The target is an HxlR family transcriptional regulator from an unclassified Streptomyces, or possibly one domain of it: MTRARAQDTNVCGVSAAIVVIEGKWKTTLLWLLEAGPHRPGELRRKVPEISEKVLTQALREMEEDGLVHREVYDVLPPKTVYSLSAFGRELAEALGPLSDWGHRRLDLLTAAPTAVS

The starting binder is a nanobody (VHH) of 125 residues: QVQLVESGGGSVQAGGSLRLSCAASGNVSSLKGMGWFRQGPGKEREGVASIRLSGGATYYTDSVKGRFTISQDNAKNTIYLQMNSLKPEDTAMYFCAGVELSLWSPFDPELFAYWGRGTQVTVSS

Predicted starting complex, target first:
Amino acid sequence: MTRARAQDTNVCGVSAAIVVIEGKWKTTLLWLLEAGPHRPGELRRKVPEISEKVLTQALREMEEDGLVHREVYDVLPPKTVYSLSAFGRELAEALGPLSDWGHRRLDLLTAAPTAVS
Amino acid sequence: QVQLVESGGGSVQAGGSLRLSCAASGNVSSLKGMGWFRQGPGKEREGVASIRLSGGATYYTDSVKGRFTISQDNAKNTIYLQMNSLKPEDTAMYFCAGVELSLWSPFDPELFAYWGRGTQVTVSS
Repeated sequence: MTRARAQDTNVCGVSAAIVVIEGKWKTTLLWLLEAGPHRPGELRRKVPEISEKVLTQALREMEEDGLVHREVYDVLPPKTVYSLSAFGRELAEALGPLSDWGHRRLDLLTAAPTAVS
Repeated sequence: QVQLVESGGGSVQAGGSLRLSCAASGNVSSLKGMGWFRQGPGKEREGVASIRLSGGATYYTDSVKGRFTISQDNAKNTIYLQMNSLKPEDTAMYFCAGVELSLWSPFDPELFAYWGRGTQVTVSS
């Protein structure tokens, strides 16, 4: 039986998008995966603060949300590679201008305290 | 493939101005951003200014803010760097670069896939 949520009829598109990038690491992982496919170990090397458990959970959630593909190669030991899906690439494109807006906000926050009214 | 060709370099006295141009050709629709990097004698390559081609958001390294302006002419697939109040420390080879990534660090040269051959800017005191 499908989950029906009557209150979801008022969810705006921004709120729906924010849900899939919530958490500390998913925007960073999108950034890394836009540049190309990665093994989990490569992601951890580039983001040493993220634990293996947290990384695995974030990638699983991103896969469930259709943002990444996971391929497992039948070799010894097994090799897993993550890549950005086409839907994930669309999200990355949408986030570019938001990132630009965010950089402008950071510039304003480093200016004099009364620079933004 | 994208080809980037810079022009407008030269020699100028301190306090002077130069305008660099970079024309992009080939598969230009793949580019999300373009920018200028520079490399001085004995120094590492550093970012100078970058622009997101859609919407025109601009970024500048601190040492050039207020003096340099990056702009674009989308009809000509060209970006410009207007360099005013030039200082001897601005002397460098200036490179145009292009990026295909939407989530980019505007000054990380590893993210830029395309590079021009460079144009020399020399500022004498």

Residues are numbered sequentially along each chain, without an antibody numbering scheme. The site lies on the target's helices. It includes a largely nonpolar group (L30, W31, A35, A92, L95), acidic residues (E34, E93, D100, D107), and T27, G96, P97, S99 and H103. The starting binder meets it with K32 from CDR1, R52, A57 and Y59 from CDR2, and L101, S102, L103 and L111 from CDR3.

All structures and effects on binding described here are computational predictions, not measurements. Each variant is compared with the parent sequence, meaning the best design up to that point, and every edit is to the binder.

## S102G

S102 in CDR3 hydrogen-bonds through its backbone to the target's E34 and rests against its E93. With S102G, the variant comes out behind in the prediction and is dropped. Glycine keeps the backbone bond but loses E93, while the binder's L101 and L103 lose the target's A35 and L30, respectively. Removing the side chain probably loosens this stretch of the loop.

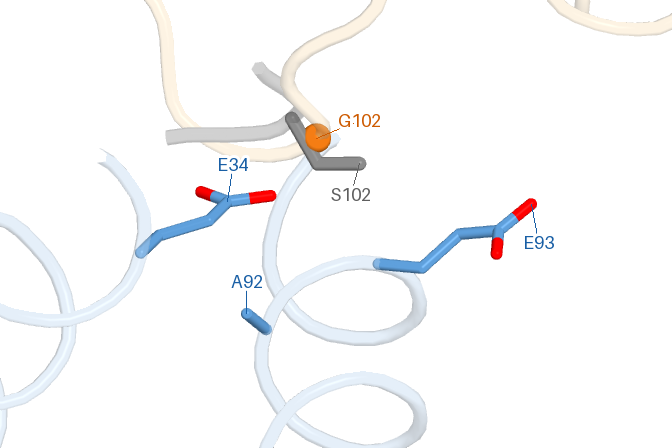
S102G beside the target's E34, A92 and E93, with the old side chain in gray, the new in orange and target residues in blue. Each close-up shows one of several predicted models, with close polar atoms joined by dashes; a bond that most other predictions lack is treated as absent in the text.

## L103Y

L103Y changes a CDR3 leucine that lies against the target's L30, W31, A92 and L95 and forms backbone hydrogen bonds to W31 and E34. The calculation favors this variant, which becomes the parent sequence. Tyrosine gives up L30 and E34 but keeps the other contacts, reaches the target's S99 and hydrogen-bonds to the backbone of its T27. The binder's L101 and S102 also gain the target's W31 and A92, respectively. The ring likely fills the nonpolar space while placing its hydroxyl near a polar partner.

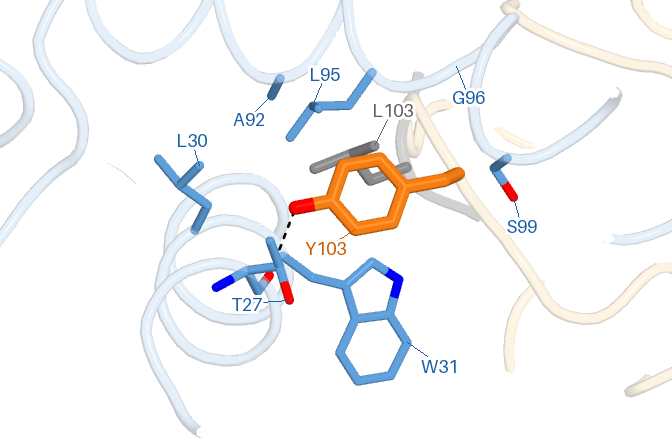
L103Y among the target's T27, L30, W31, A92, L95 and S99.

## T58L

T58L alters a CDR2 threonine with no lasting target contact. The prediction is essentially unchanged, and the parent sequence stays. Leucine does not engage the target either. A backbone hydrogen bond appears between the binder's W104 and the target's H103, without evident benefit.

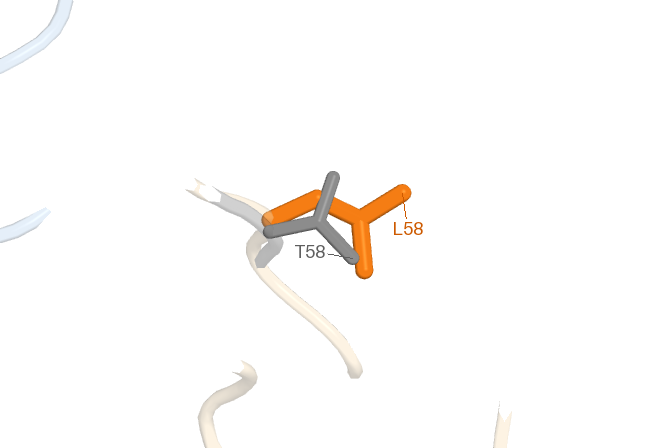
T58L, with no target residue near enough to draw.

## S105G

S105 in CDR3 has no consistent partner on the target. S105G comes out level with the parent sequence and is not kept. Glycine makes no contact either, suggesting that this side chain contributes little here.

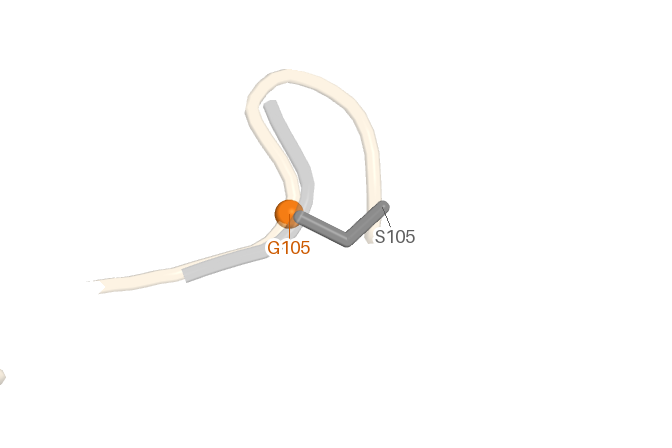
S105G, with no target residue within drawing range.

## E110D

E110D shortens an acidic CDR3 side chain that stays clear of the target. The calculation shows no real preference, so the edit is set aside. Aspartate retains the charge and also stays clear, which probably explains the tie.

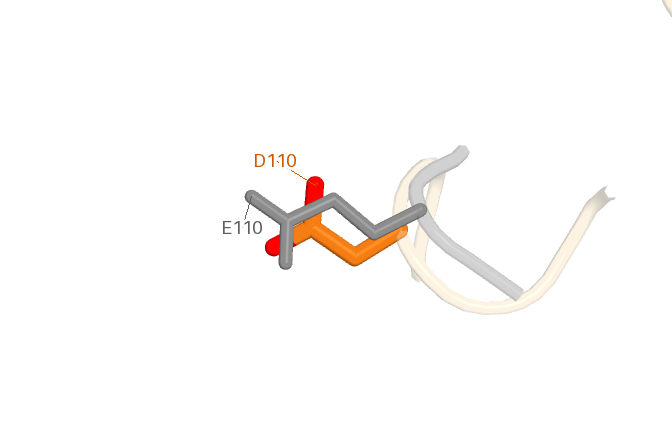
E110D, with no target residue close enough to show.

## A57S+L101E+S102A

A57 touches the target's D100, L101 lies against its W31, E34 and A35, and S102 hydrogen-bonds to E34 while touching A92 and E93. Changing all three is strongly disfavored by the calculation, and the variant is discarded. No reliable binding arrangement is predicted. Glutamate at 101 would bring a negative charge beside the target's E34, and alanine at 102 lacks a hydroxyl for hydrogen bonding, but neither can be blamed individually.

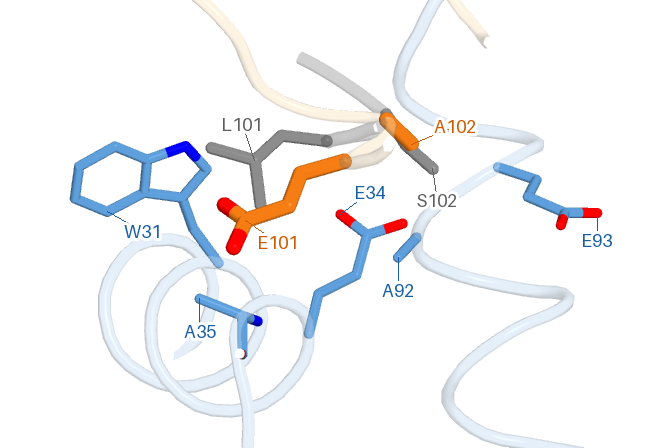
S102A and L101E laid onto the earlier design's pose, near the target's W31, E34, A35, A92 and E93.

## R52Y

R52 in CDR2 forms a salt bridge with the target's D100 and hydrogen-bonds to the backbone of its G96, lying against both. R52Y falls far behind in the prediction and is dropped. The binder can no longer be placed with confidence. Tyrosine has no positive charge for the aspartate, and the result suggests that arginine's paired interactions anchor CDR2.

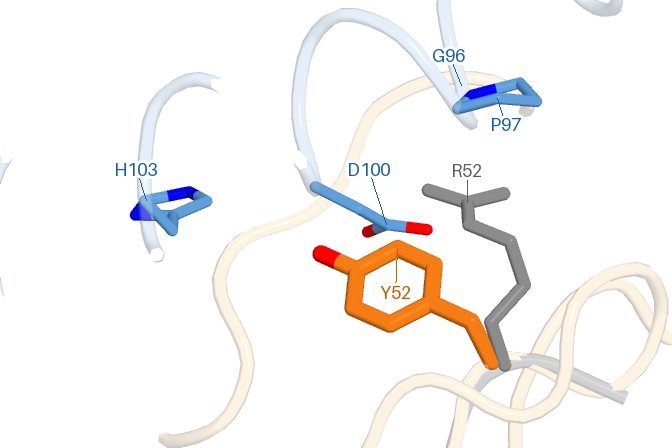
R52Y laid onto the earlier design's pose, near the target's G96, P97, D100 and H103.

## K32H

K32H replaces the CDR1 lysine that rests on the target's E93 and forms a salt bridge with it. The calculation disfavors it heavily, leaving the parent sequence in place. Histidine only grazes the target's E34 and E93. Being shorter and mostly uncharged at neutral pH, it is probably unable to sustain the ion pair.

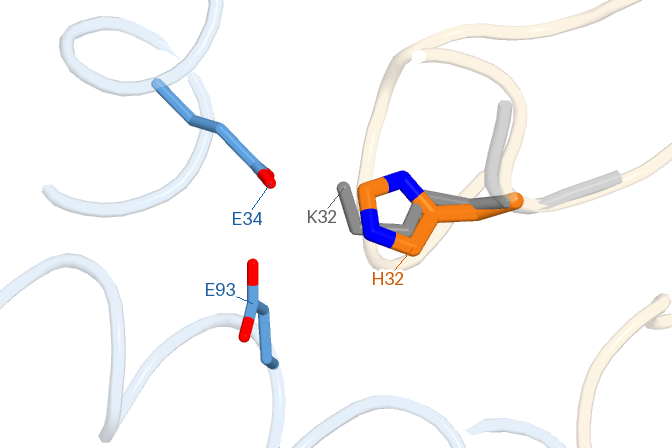
K32H beside the target's E34 and E93.

## Y103Q

Y103 lies against the target's W31, A92, L95 and S99, with hydrogen bonds to W31 and the T27 backbone. Y103Q comes out behind in the prediction, so tyrosine stays. Glutamine keeps both bonds but loses A92. The binder's S102 also loses A92, and its Y59 no longer packs against the target's H103, although W104 gains a backbone bond there. Hydrogen bonding alone apparently cannot replace the ring's broad nonpolar surface.

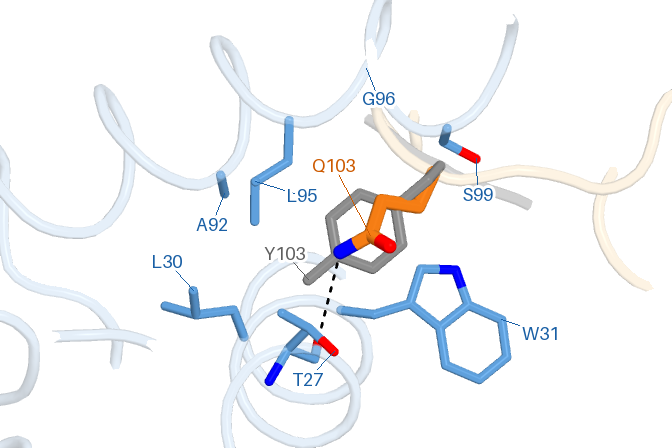
Y103Q among the target's T27, L30, W31, A92, L95 and S99.

## G55T+L101M+E110D

Of these three positions, only L101 is in steady contact, lying against the target's W31, E34 and A35. The combination comes out ahead in the prediction, and all three edits enter the parent sequence. Methionine keeps the same partners, T55 brushes the target's P97, and D110 remains uninvolved. CDR2 shifts its contacts: A57 and Y59 leave the target's D100, Y59 reaches D107, and R52 gains P97. The binder's W104 also forms a backbone bond to the target's H103.

E110D made no difference alone, which points toward the other edits, but their shares cannot be separated. Flexible methionine may fit the surface more closely, or threonine may reposition CDR2.

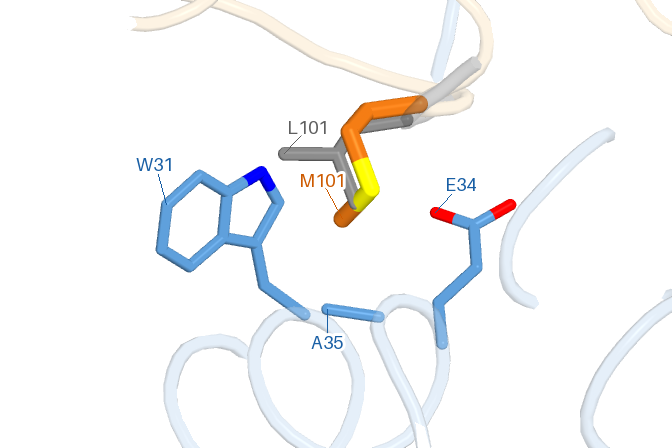
L101M against the target's W31, E34 and A35.

## T58L on the current parent sequence

T58L is now made alongside T55, M101 and D110, with T58 still lacking a regular target contact. This time the variant lands far behind in the prediction and is dropped. Leucine remains off the target, but the binder's A57 and Y59 return to the target's D100, Y59 loses its packing on D107, and T55 settles against P97. These shifts do not clearly explain so large a penalty. An edit tolerated in one background can evidently be costly in another.

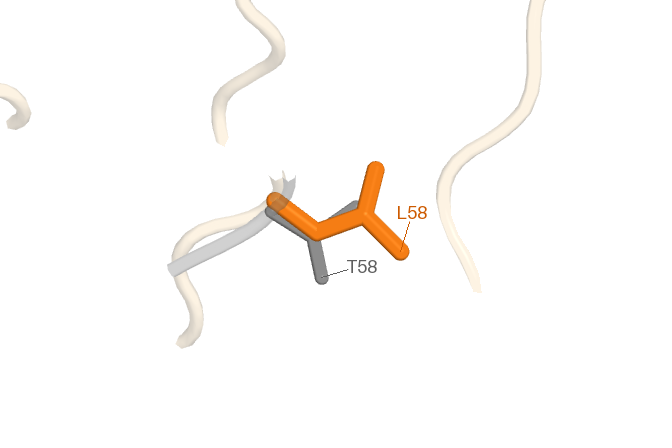
T58L, again with no target residue near enough to draw.

## S102R+Y103M+P106L

S102 hydrogen-bonds to the target's E34, Y103 spans its W31, A92, L95 and S99 and bonds to T27, and P106 rests on its H103. The triple edit is strongly disfavored by the calculation and is not retained. No dependable pose emerges. Added bulk at 102, loss of the ring at 103 and loss of proline's rigidity could each contribute.

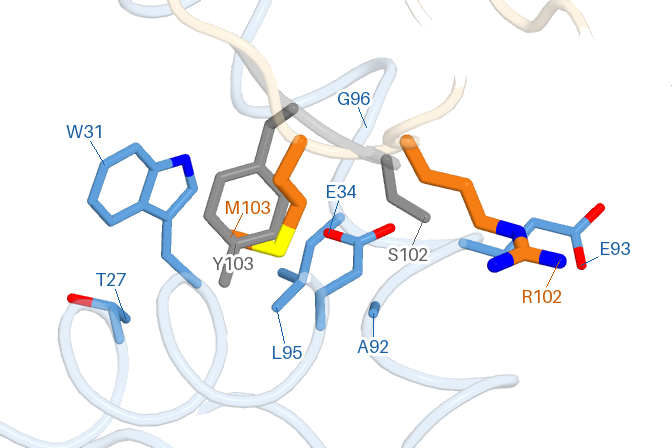
Y103M and S102R near the target's T27, W31, E34, A92, E93, L95 and G96.

## W104F

W104F changes a CDR3 residue whose backbone hydrogen-bonds to the target's H103. The prediction puts it far behind, and tryptophan is kept. Phenylalanine loses the bond and only skims that histidine. Since earlier designs managed without the bond, contacts explain little of this result. The larger ring may support the loop's own shape.

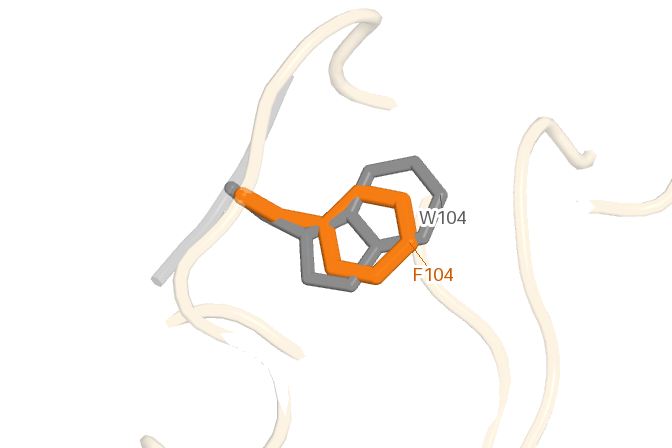
W104F, with no target residue close enough to show.

## S102R

S102R is made alone, replacing the serine that bonds to the target's E34 and fits against its A92 and E93. The calculation disfavors it by a wide margin, and it is discarded. The complex has no well-defined predicted arrangement. Although the nearby glutamates might seem to invite a positive charge, the space is probably too tight for arginine. This edit could by itself account for the outcome of S102R+Y103M+P106L.

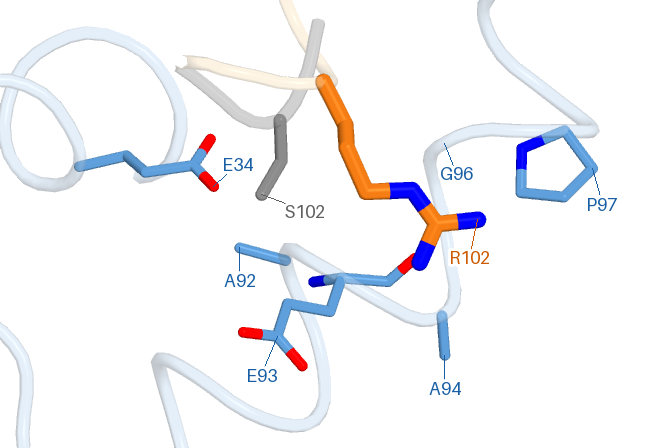
S102R near the target's E34, A92, E93, A94, G96 and P97.

## L111Q

L111Q puts a polar side chain in place of a CDR3 leucine that leans on the target's W31. It comes out ahead in the prediction and joins the parent sequence. Glutamine touches the same tryptophan, so the contacts do not explain the gain. An amide may better suit a position that is perhaps partly exposed to water.

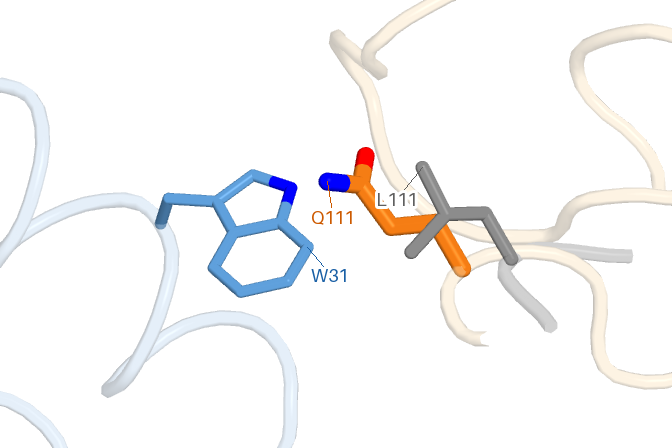
L111Q beside the target's W31.

## R52D+Y59K+Y103K

R52 holds the target's G96 and D100, Y59 touches its H103 and hydrogen-bonds to D107, and Y103 occupies the patch around W31 and L95. With all three replaced, the variant trails far behind in the prediction and is dropped. No credible docked position is found. Aspartate at 52 would face a like charge, and lysine at 103 would carry a charge into nonpolar surroundings, though the edits cannot be judged separately.

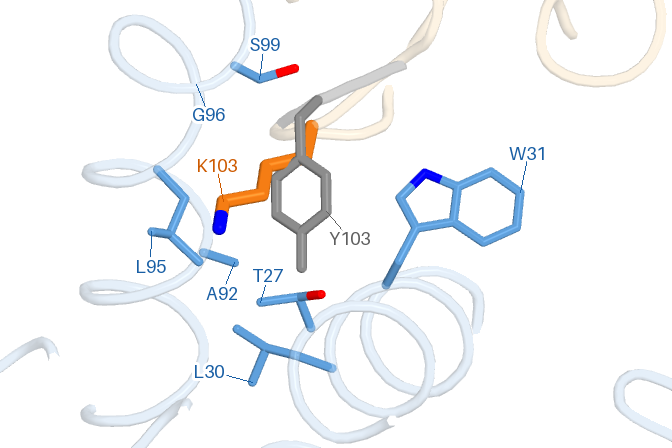
Y103K laid onto the earlier design's pose, among the target's T27, L30, W31, A92, L95 and S99.

## M101F+P106F+Q111N

M101 lies against the target's W31, E34 and A35, P106 against its H103, and Q111 against W31. The calculation strongly disfavors the combined edits, and none is kept. F101 loses E34, the shorter N111 hardly reaches W31, and F106 touches the target's D100 as well as H103. Poorer fit around the tryptophan or a distorted loop may be responsible, but no single cause is isolated.

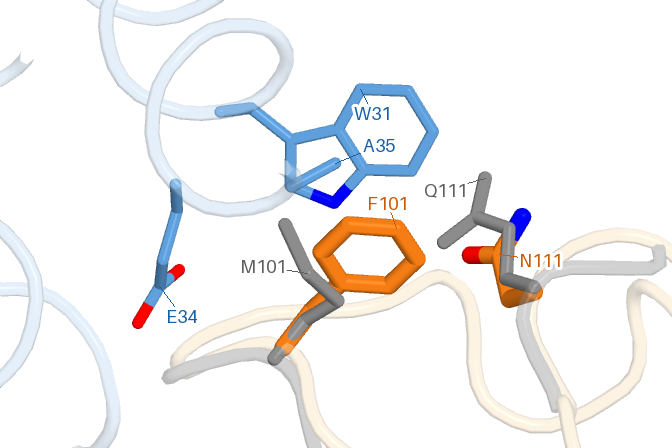
M101F and Q111N near the target's W31, E34 and A35.

## R52N+T55R+S105E

R52 bonds to the target's G96 and D100, whereas T55 only brushes its P97 and D100, and S105 its H103. This variant comes out far behind in the prediction and is not adopted. N52 scarcely meets D100, while R55 takes over both the salt bridge and the G96 bond, and E105 hydrogen-bonds to the target's H103. The binder's Y59 trades the target's D107 for D100, and Y103 trades S99 for L30. Rebuilding the bonds from another position may disturb the overall fit, although S105E could also contribute.

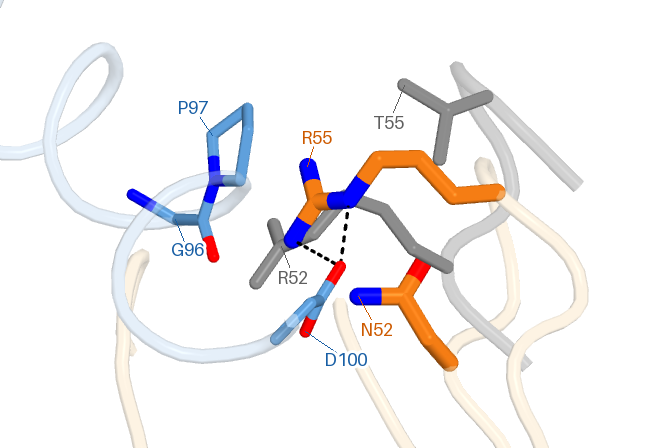
R52N and T55R near the target's G96, P97 and D100.

## What the predictions favor

The best design carries G55T+L101M+L103Y+E110D+L111Q, and comes out far ahead of the start with a confidently predicted interface. Its sequence is: QVQLVESGGGSVQAGGSLRLSCAASGNVSSLKGMGWFRQGPGKEREGVASIRLSTGATYYTDSVKGRFTISQDNAKNTIYLQMNSLKPEDTAMYFCAGVEMSYWSPFDPDQFAYWGRGTQVTVSS

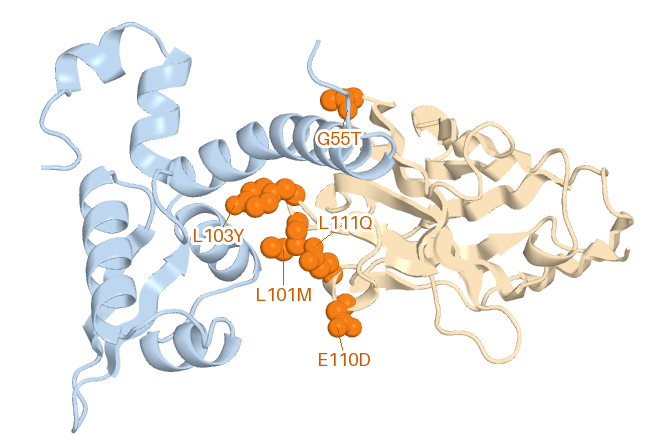
The whole final complex, with the target in pale blue, the binder in pale orange and side chains that differ from the start as orange spheres.

The predictions favor a binder that covers the target's W31 patch and pairs long, positive side chains with the surrounding acids. In CDR3, this means tyrosine at 103, combining an aromatic surface with a hydrogen bond to the target's T27 backbone, and a small serine at 102 bonding to the target's E34. Glutamine is preferred to leucine at 111, and tryptophan to phenylalanine at 104. Nonpolar methionine at 101 and proline at 106 belong to the best design, though neither is tested alone.

The binder's K32 and R52 supply the salt bridges to the target's E93 and D100. Its Y59 reaches the target's H103 and D107, and framework K65 also pairs with D107. Framework D62 sits near that same acid, a possible repulsion that remains untested.

The calculations argue against removing the charge at 32 or 52, placing glycine or a bulky residue at 102, and giving up the ring at 103. They also caution against assuming that a position away from the target, such as 58, can be changed freely.